Engineer: The target is the archaeal 30S ribosomal protein S15: MHLSETDFRKESLDWVSLSTKEIEDKIIELRKAGTPPSQIGMILRDKWGIPSTKRVLNEKITEILEKHDLSPDLPEELRRLLEKARKIRKHLEEHPSDKKNRRNFQLLQSKIKRLAKYYKKKGTLDEDWSYRRYIYG

The starting minibinder is: SEEEEIFIEKLIEIIKLLKENGISEEDIREMIEIARERLEAGIKPKRVLMEALLYLVDKVEDDEVFDEVMKIVPSN

Modelled complex:
Amino acid sequence: MHLSETDFRKESLDWVSLSTKEIEDKIIELRKAGTPPSQIGMILRDKWGIPSTKRVLNEKITEILEKHDLSPDLPEELRRLLEKARKIRKHLEEHPSDKKNRRNFQLLQSKIKRLAKYYKKKGTLDEDWSYRRYIYG
Amino acid sequence: SEEEEIFIEKLIEIIKLLKENGISEEDIREMIEIARERLEAGIKPKRVLMEALLYLVDKVEDDEVFDEVMKIVPSN
């Protein structure tokens, strides 16, 4: 008894009824197969009629991937800037009147924003990638 | 060395592009001074090029100019 014909998208409403686990497993499978995170959402929509993982699972695809240690690797220079920014942010929480480090933090955010913008155009980062999760998470 | 020669050639390309796009000589001189300090501190030449560009990030307003300079900076 094979279900492949009943799983395809001409009954896209049937795909909307898939369990949260089945959708999550499909995301994991696609990512492990080398699919970029930005394409996973498009594939879910185009092939299985799933409009948005946030609406169906209350989680973004990037959040699901992070839970399973499947997040894409960051460019090394961007990673270095993010780690430095996180350290300065934590320092400023304990020492809010440190104007020098507040300025350093602002400058570092500028660098991060511009570099992320470049990598988004290049396709290395997803368009919805945000540096704030790394710094404030 | 060959590595130093490549670094100098790339830095010259970056400076030329920045000058052509209106970055002041004063800002470029400051960028060069920072690059010199980082090299003397033992930072790898490839990393120094990236740091120098990012030092001027707020001065390079044109995204196309920034992207062109990024092509000169080694990605490794």

Analyst: Every structure and binding effect here is computed, not measured.

Engineer: Binder Met70, in helix 4, rests against the target's Leu115 and Tyr118. Is Met70→Phe bad news for binding?

Analyst: Yes, predicted binding suffers, and no reliable pose emerges. A rigid ring may not fit where flexible methionine does.

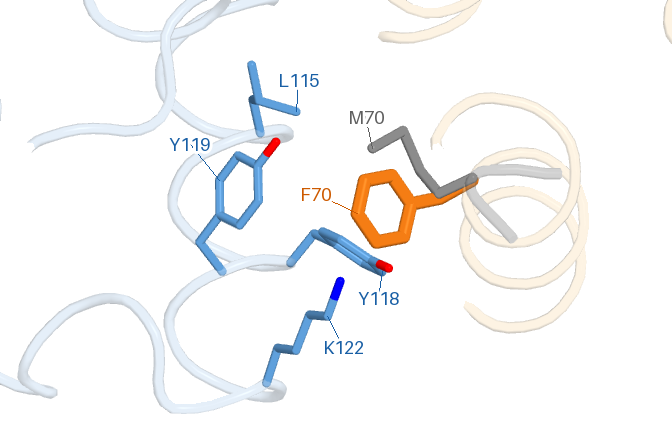
Met70→Phe near target Leu115, Tyr118, Tyr119 and Lys122, with the old side chain gray, the new one orange and target residues blue. Dashes in these pictures mark polar contacts in a single prediction; a bond that most other predictions lack is treated as absent in the text.

Engineer: Binder Leu54 packs against target Lys111, and binder Phe66 against target Arg114. Does Leu54→Gln with Phe66→Gln lose or gain affinity?

Analyst: It loses predicted affinity, and its placement is uncertain. Lysine and arginine have greasy stems that probably favor nonpolar neighbors, but either change could be responsible.

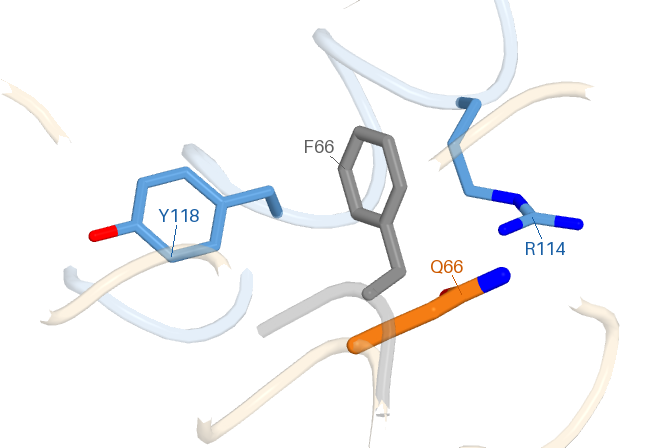
Phe66→Gln beside target Arg114 and Tyr118.

Engineer: Binder Asp63, in helix 4, forms salt bridges with target Arg114, Lys117 and Lys121. Asp63→His: gain, loss or wash?

Analyst: A predicted loss, with no dependable pose. Mostly neutral histidine likely cannot replace a negative charge among these positive side chains.

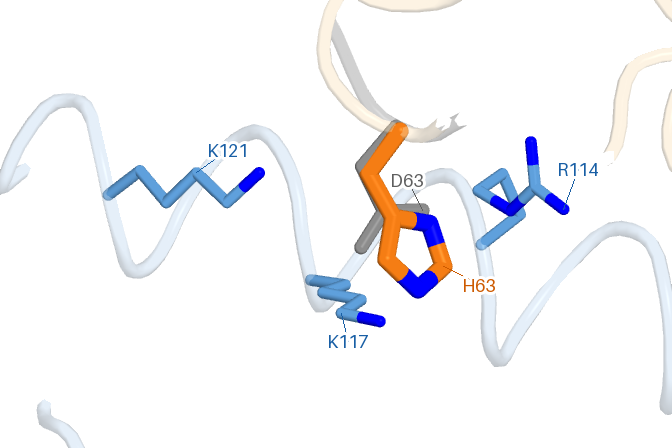
Asp63→His with target Arg114, Lys117 and Lys121.

Engineer: Evaluate Asp63→Trp, at that same salt-bridging position.

Analyst: Computed affinity decreases, and the pose is again uncertain. Tryptophan could stack against positive groups, but that apparently doesn't make up for the missing charge.

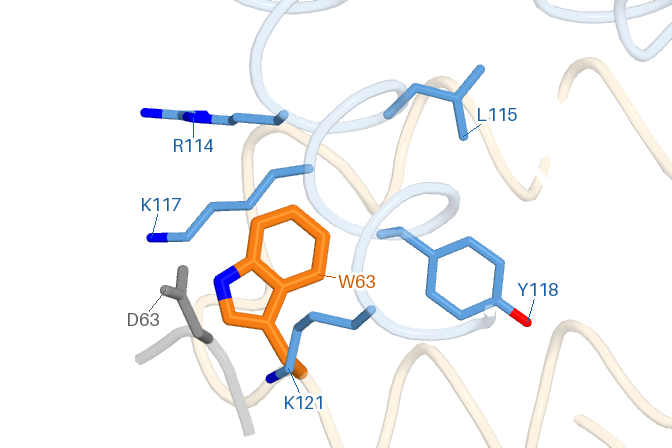
Asp63→Trp among target Arg114, Leu115, Lys117, Tyr118 and Lys121.

Engineer: Binder Lys71, in helix 4, has no steady contact with the target. Does Lys71→Asp hurt binding?

Analyst: No, predicted binding rises, and Asp71 joins the parent sequence, the best design so far. It hydrogen-bonds to target Tyr118 and forms a salt bridge with Lys122. Reversing the charge probably suits this lysine-rich stretch of the target.

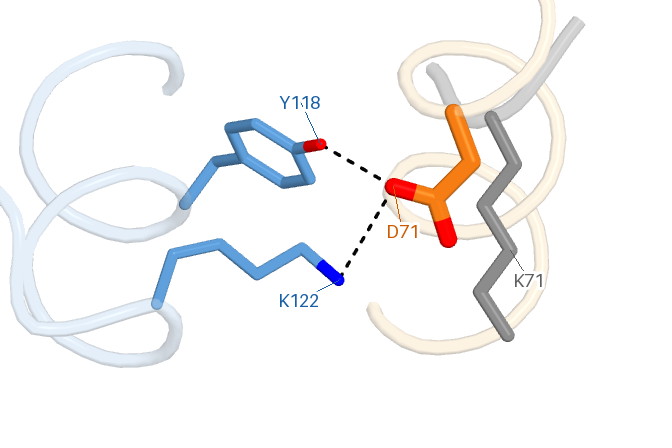
Lys71→Asp near target Tyr118 and Lys122.

Engineer: Binder Val60, in a loop, makes a backbone hydrogen bond to target Arg114, which Phe66 also touches. Does Val60→Pro with Phe66→Pro gain or lose against the parent sequence?

Analyst: It loses heavily in the prediction, with no trustworthy pose. Proline could distort either the loop or helix 4, and the aromatic contact goes too, so the causes can't be separated.

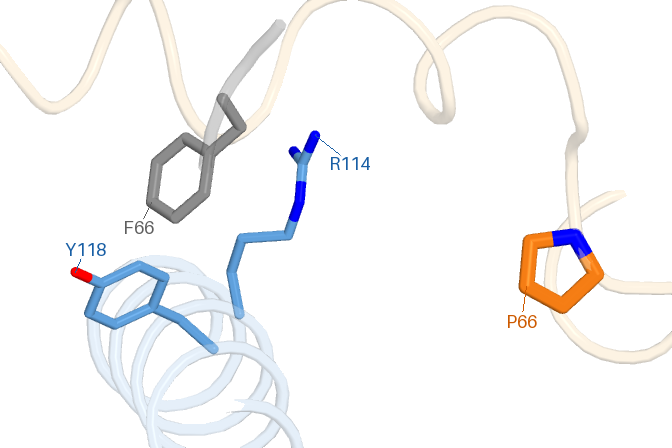
Phe66→Pro beside target Arg114 and Tyr118.

Engineer: Binder Arg47, in helix 3, lies against target Arg80, a like charge. Quick check on Arg47→Pro: gain, loss or wash?

Analyst: A predicted wash, so Arg47 stays. Pro47 makes no steady target contact, and binder Asp63 stops packing against Lys117. Lost packing and relieved repulsion may roughly cancel.

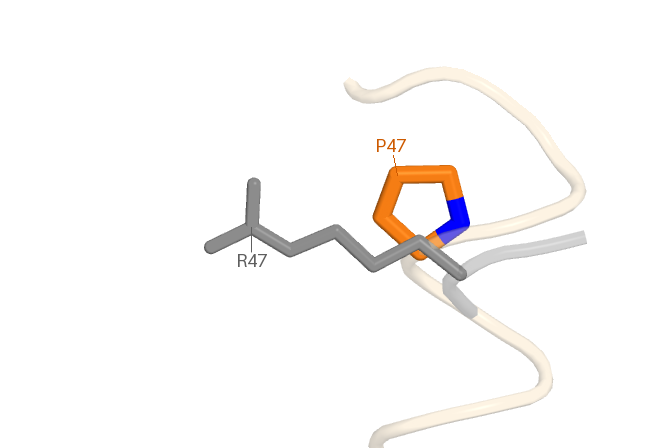
Arg47→Pro, with no target residue close enough to be drawn.

Engineer: In helix 3, binder Leu54 touches target Lys111, and binder Asp58 hydrogen-bonds to target Ser110. What do Leu54→Met and Asp58→Leu do together?

Analyst: Predicted affinity increases, and both are carried forward. Met54 reaches target Glu77 and Leu115, while Leu58 covers Lys111. Binder Arg47 gains a salt bridge to Glu77 and Met70 a backbone hydrogen bond to Tyr118, though Val57 lets go of Arg114. Extra nonpolar packing may explain the gain, but this round can't credit either change alone.

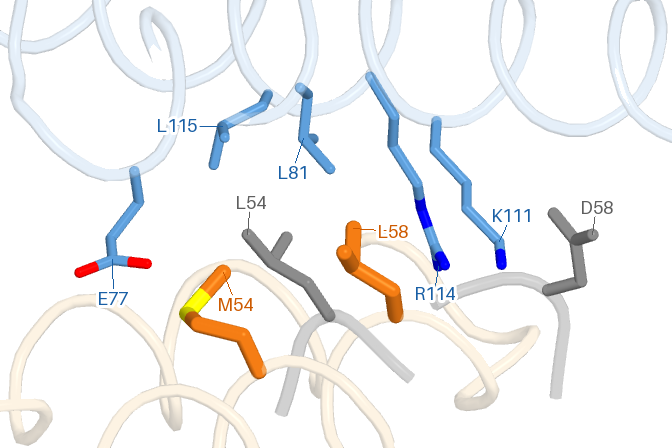
Leu54→Met and Asp58→Leu with target Glu77, Leu81, Lys111, Arg114 and Leu115.

Engineer: Binder Met50 rests on target Glu77, and Val60 has its backbone bond to Arg114. Is Met50→Asn with Val60→Asp bad for binding?

Analyst: Yes, predicted binding suffers badly, and no convincing pose remains. Both changes replace nonpolar side chains with short polar ones, which could cost packing or unsettle the binder's fold. Their shares are unknown.

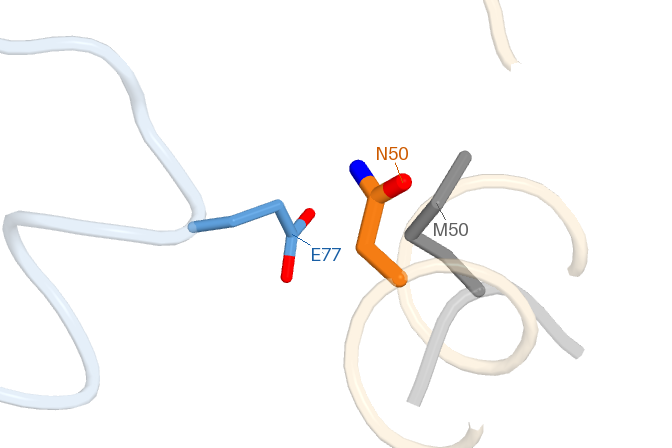
Met50→Asn beside target Glu77.

Engineer: Binder Pro74, in helix 4, has no lasting target contact. Does Pro74→Glu lose or gain affinity?

Analyst: It gains predicted affinity and enters the parent sequence. Glu74 only grazes target Tyr118 and Tyr119, which explains little. Elsewhere, binder Val57 touches Lys111 and regains its backbone bond to Arg114, Leu58 meets Ser110, and Met70 loses its backbone bond to Tyr118. A more regular helix, or added negative charge near a positive surface, may help.

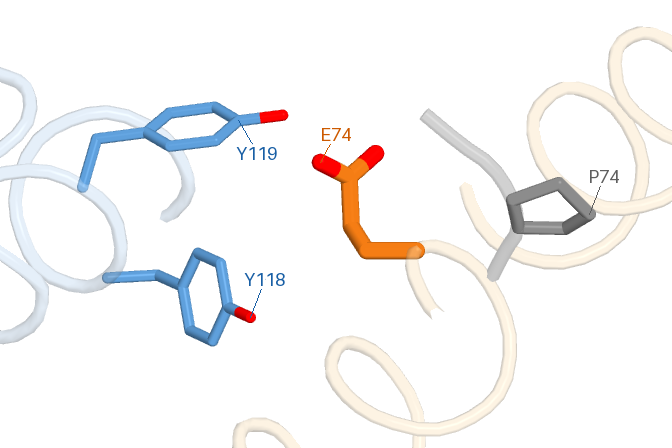
Pro74→Glu near target Tyr118 and Tyr119.

Engineer: Binder Phe66 still packs against target Arg114. Phe66→Lys alone: gain, loss or wash?

Analyst: A large predicted loss, with no credible pose. Lysine removes the ring and probably repels Arg114. Every variant lacking Phe66 has fared worse, consistent with that ring mattering.

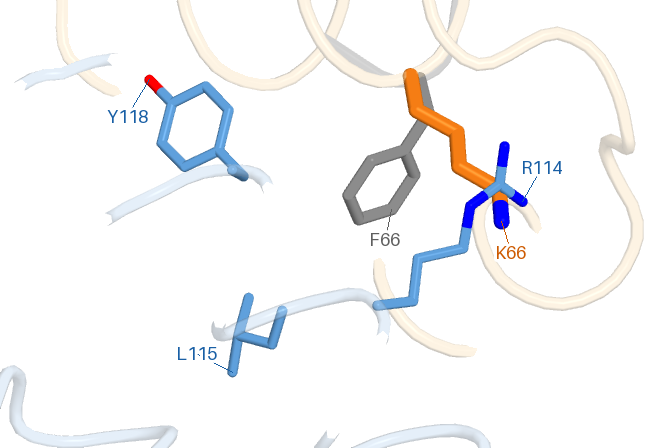
Phe66→Lys with target Arg114, Leu115 and Tyr118.

Engineer: Binder Val57, in helix 3, touches target Lys111 and Arg114, and its backbone hydrogen-bonds to the latter. Evaluate Val57→Leu.

Analyst: Modelled affinity decreases. Leu57 keeps those contacts, and binder Glu74 gains a hydrogen bond to Tyr119, but binder Asp62 loses a backbone bond to Arg114. The contacts don't clearly explain the drop, though the larger side chain may shift the neighboring loop.

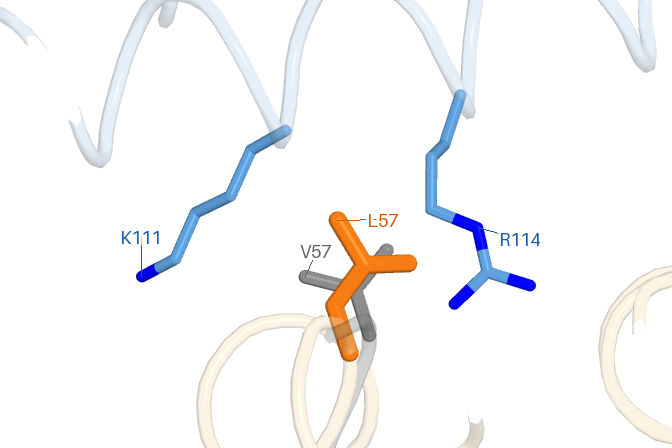
Val57→Leu against target Lys111 and Arg114.

Engineer: Binder Asp67, in helix 4, lies against target Tyr118 and forms a salt bridge with Lys121. Is Asp67→Ser bad news?

Analyst: Yes, predicted binding falls sharply. Ser67 loses both contacts and merely brushes Arg114. Small, neutral serine apparently can't hold this part of the helix against the target.

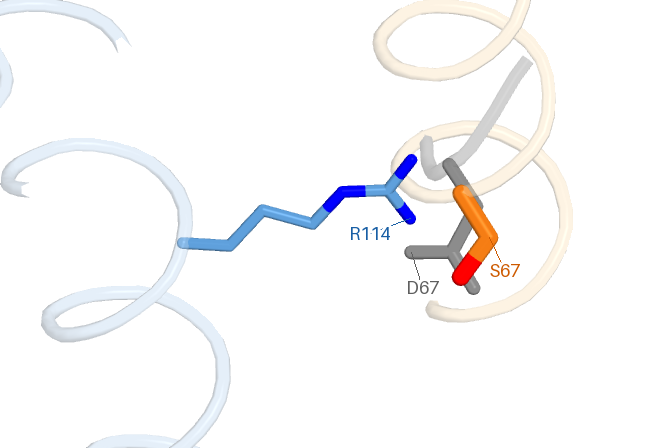
Asp67→Ser near target Arg114.

Engineer: Binder Asp63 now pairs with target Arg114 and Lys117. Does Asp63→Ile lose or gain?

Analyst: It loses a great deal of predicted affinity. The binder adopts a different pose, with Ile63 against target Leu107 and Ser110. Histidine, tryptophan and isoleucine all lack the negative charge, which suggests that it helps set the binder's position.

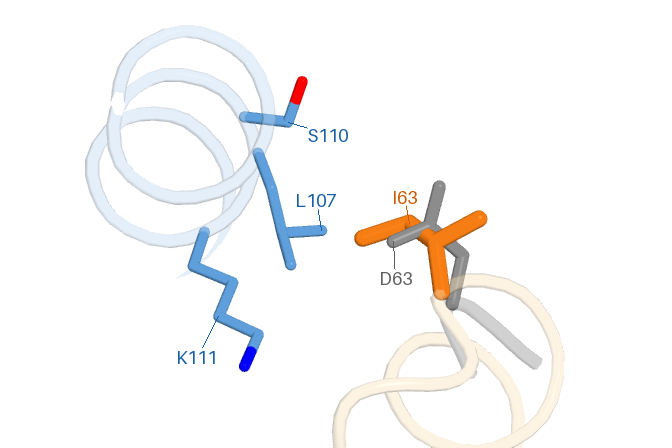
Asp63→Ile with target Leu107, Ser110 and Lys111.

Engineer: Binder Arg47 now forms a salt bridge with target Glu77 while still lying against Arg80. Arg47→Asn: gain, loss or wash?

Analyst: A wash in the prediction, so the parent sequence is unchanged. Asn47 has only a glancing contact with target Glu76. As with proline, removing arginine matters little, so its attractions and repulsion may offset each other.

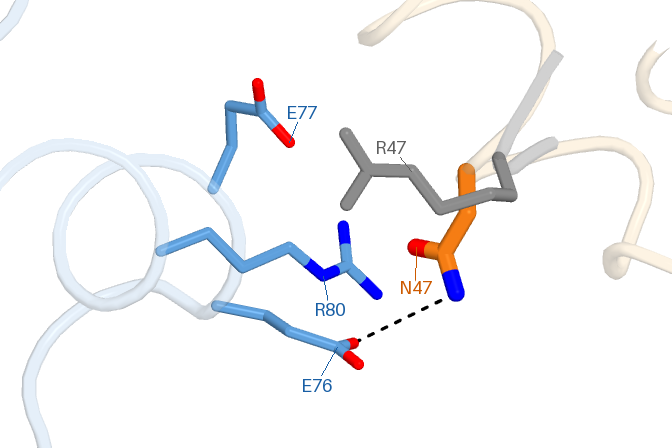
Arg47→Asn near target Glu76, Glu77 and Arg80.

Engineer: Binder Met54 currently touches target Glu77. Evaluate Met54→Leu, which restores the starting residue.

Analyst: Predicted affinity increases, and the change is kept. Leu54 packs against target Lys111 and Leu115, plausibly a better nonpolar fit. Binder Asp63 packs against Lys117 again and Glu74 hydrogen-bonds to Tyr119. Meanwhile, binder Leu58 leaves Ser110 and Lys111, Asp62 loses its backbone bond to Arg114, and Glu51 sits near the like-charged target Glu77. The result suggests that Asp58→Leu drove the earlier paired gain, although Glu74 has arrived since.

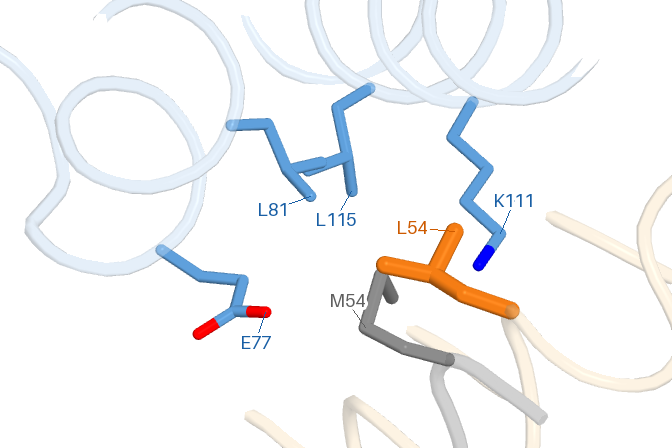
Met54→Leu among target Glu77, Leu81, Lys111 and Leu115.

Engineer: Which design is best overall?

Analyst: That last variant, which carries Asp58→Leu, Lys71→Asp and Pro74→Glu. It has a confidently modelled interface and is predicted to bind far better than the start.

Its sequence is: SEEEEIFIEKLIEIIKLLKENGISEEDIREMIEIARERLEAGIKPKRVLMEALLYLVLKVEDDEVFDEVMDIVESN

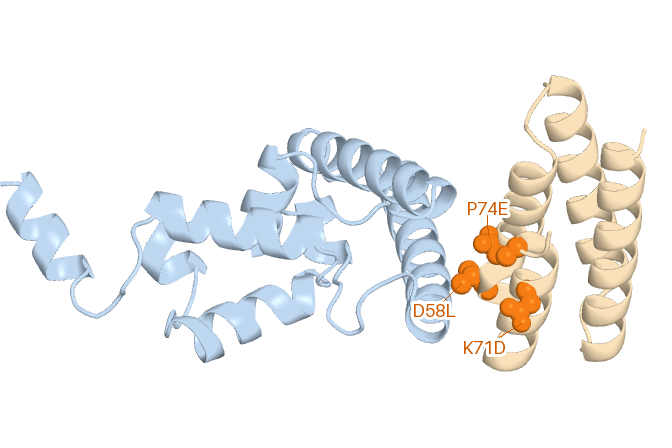
The final complex, with the target pale blue, the binder pale orange and side chains that differ from the start as orange spheres.

Engineer: What does this target want from a binder?

Analyst: The predictions favor acidic side chains along binder helix 4, facing the target's positive helix. Asp63 pairs with target Arg114 and Lys117, Asp67 with Lys121, and Asp71 with Lys122, while Glu74 reaches Tyr119.

They also favor closely fitted nonpolar side chains. Binder Leu54 meets target Lys111 and Leu115, Leu58 meets Leu107, and Met70 meets Leu115 and Tyr118. Val57 and Phe66 pack against Arg114, which also hydrogen-bonds to the backbone at binder positions 57 and 60. Met50 and Val60 seem worth keeping, though they were changed only in pairs, while position 47 appears tolerant.

The predictions argue against removing the charge at binder position 63 or 67, putting a positive residue at 66, or adding bulk at 57 or 70.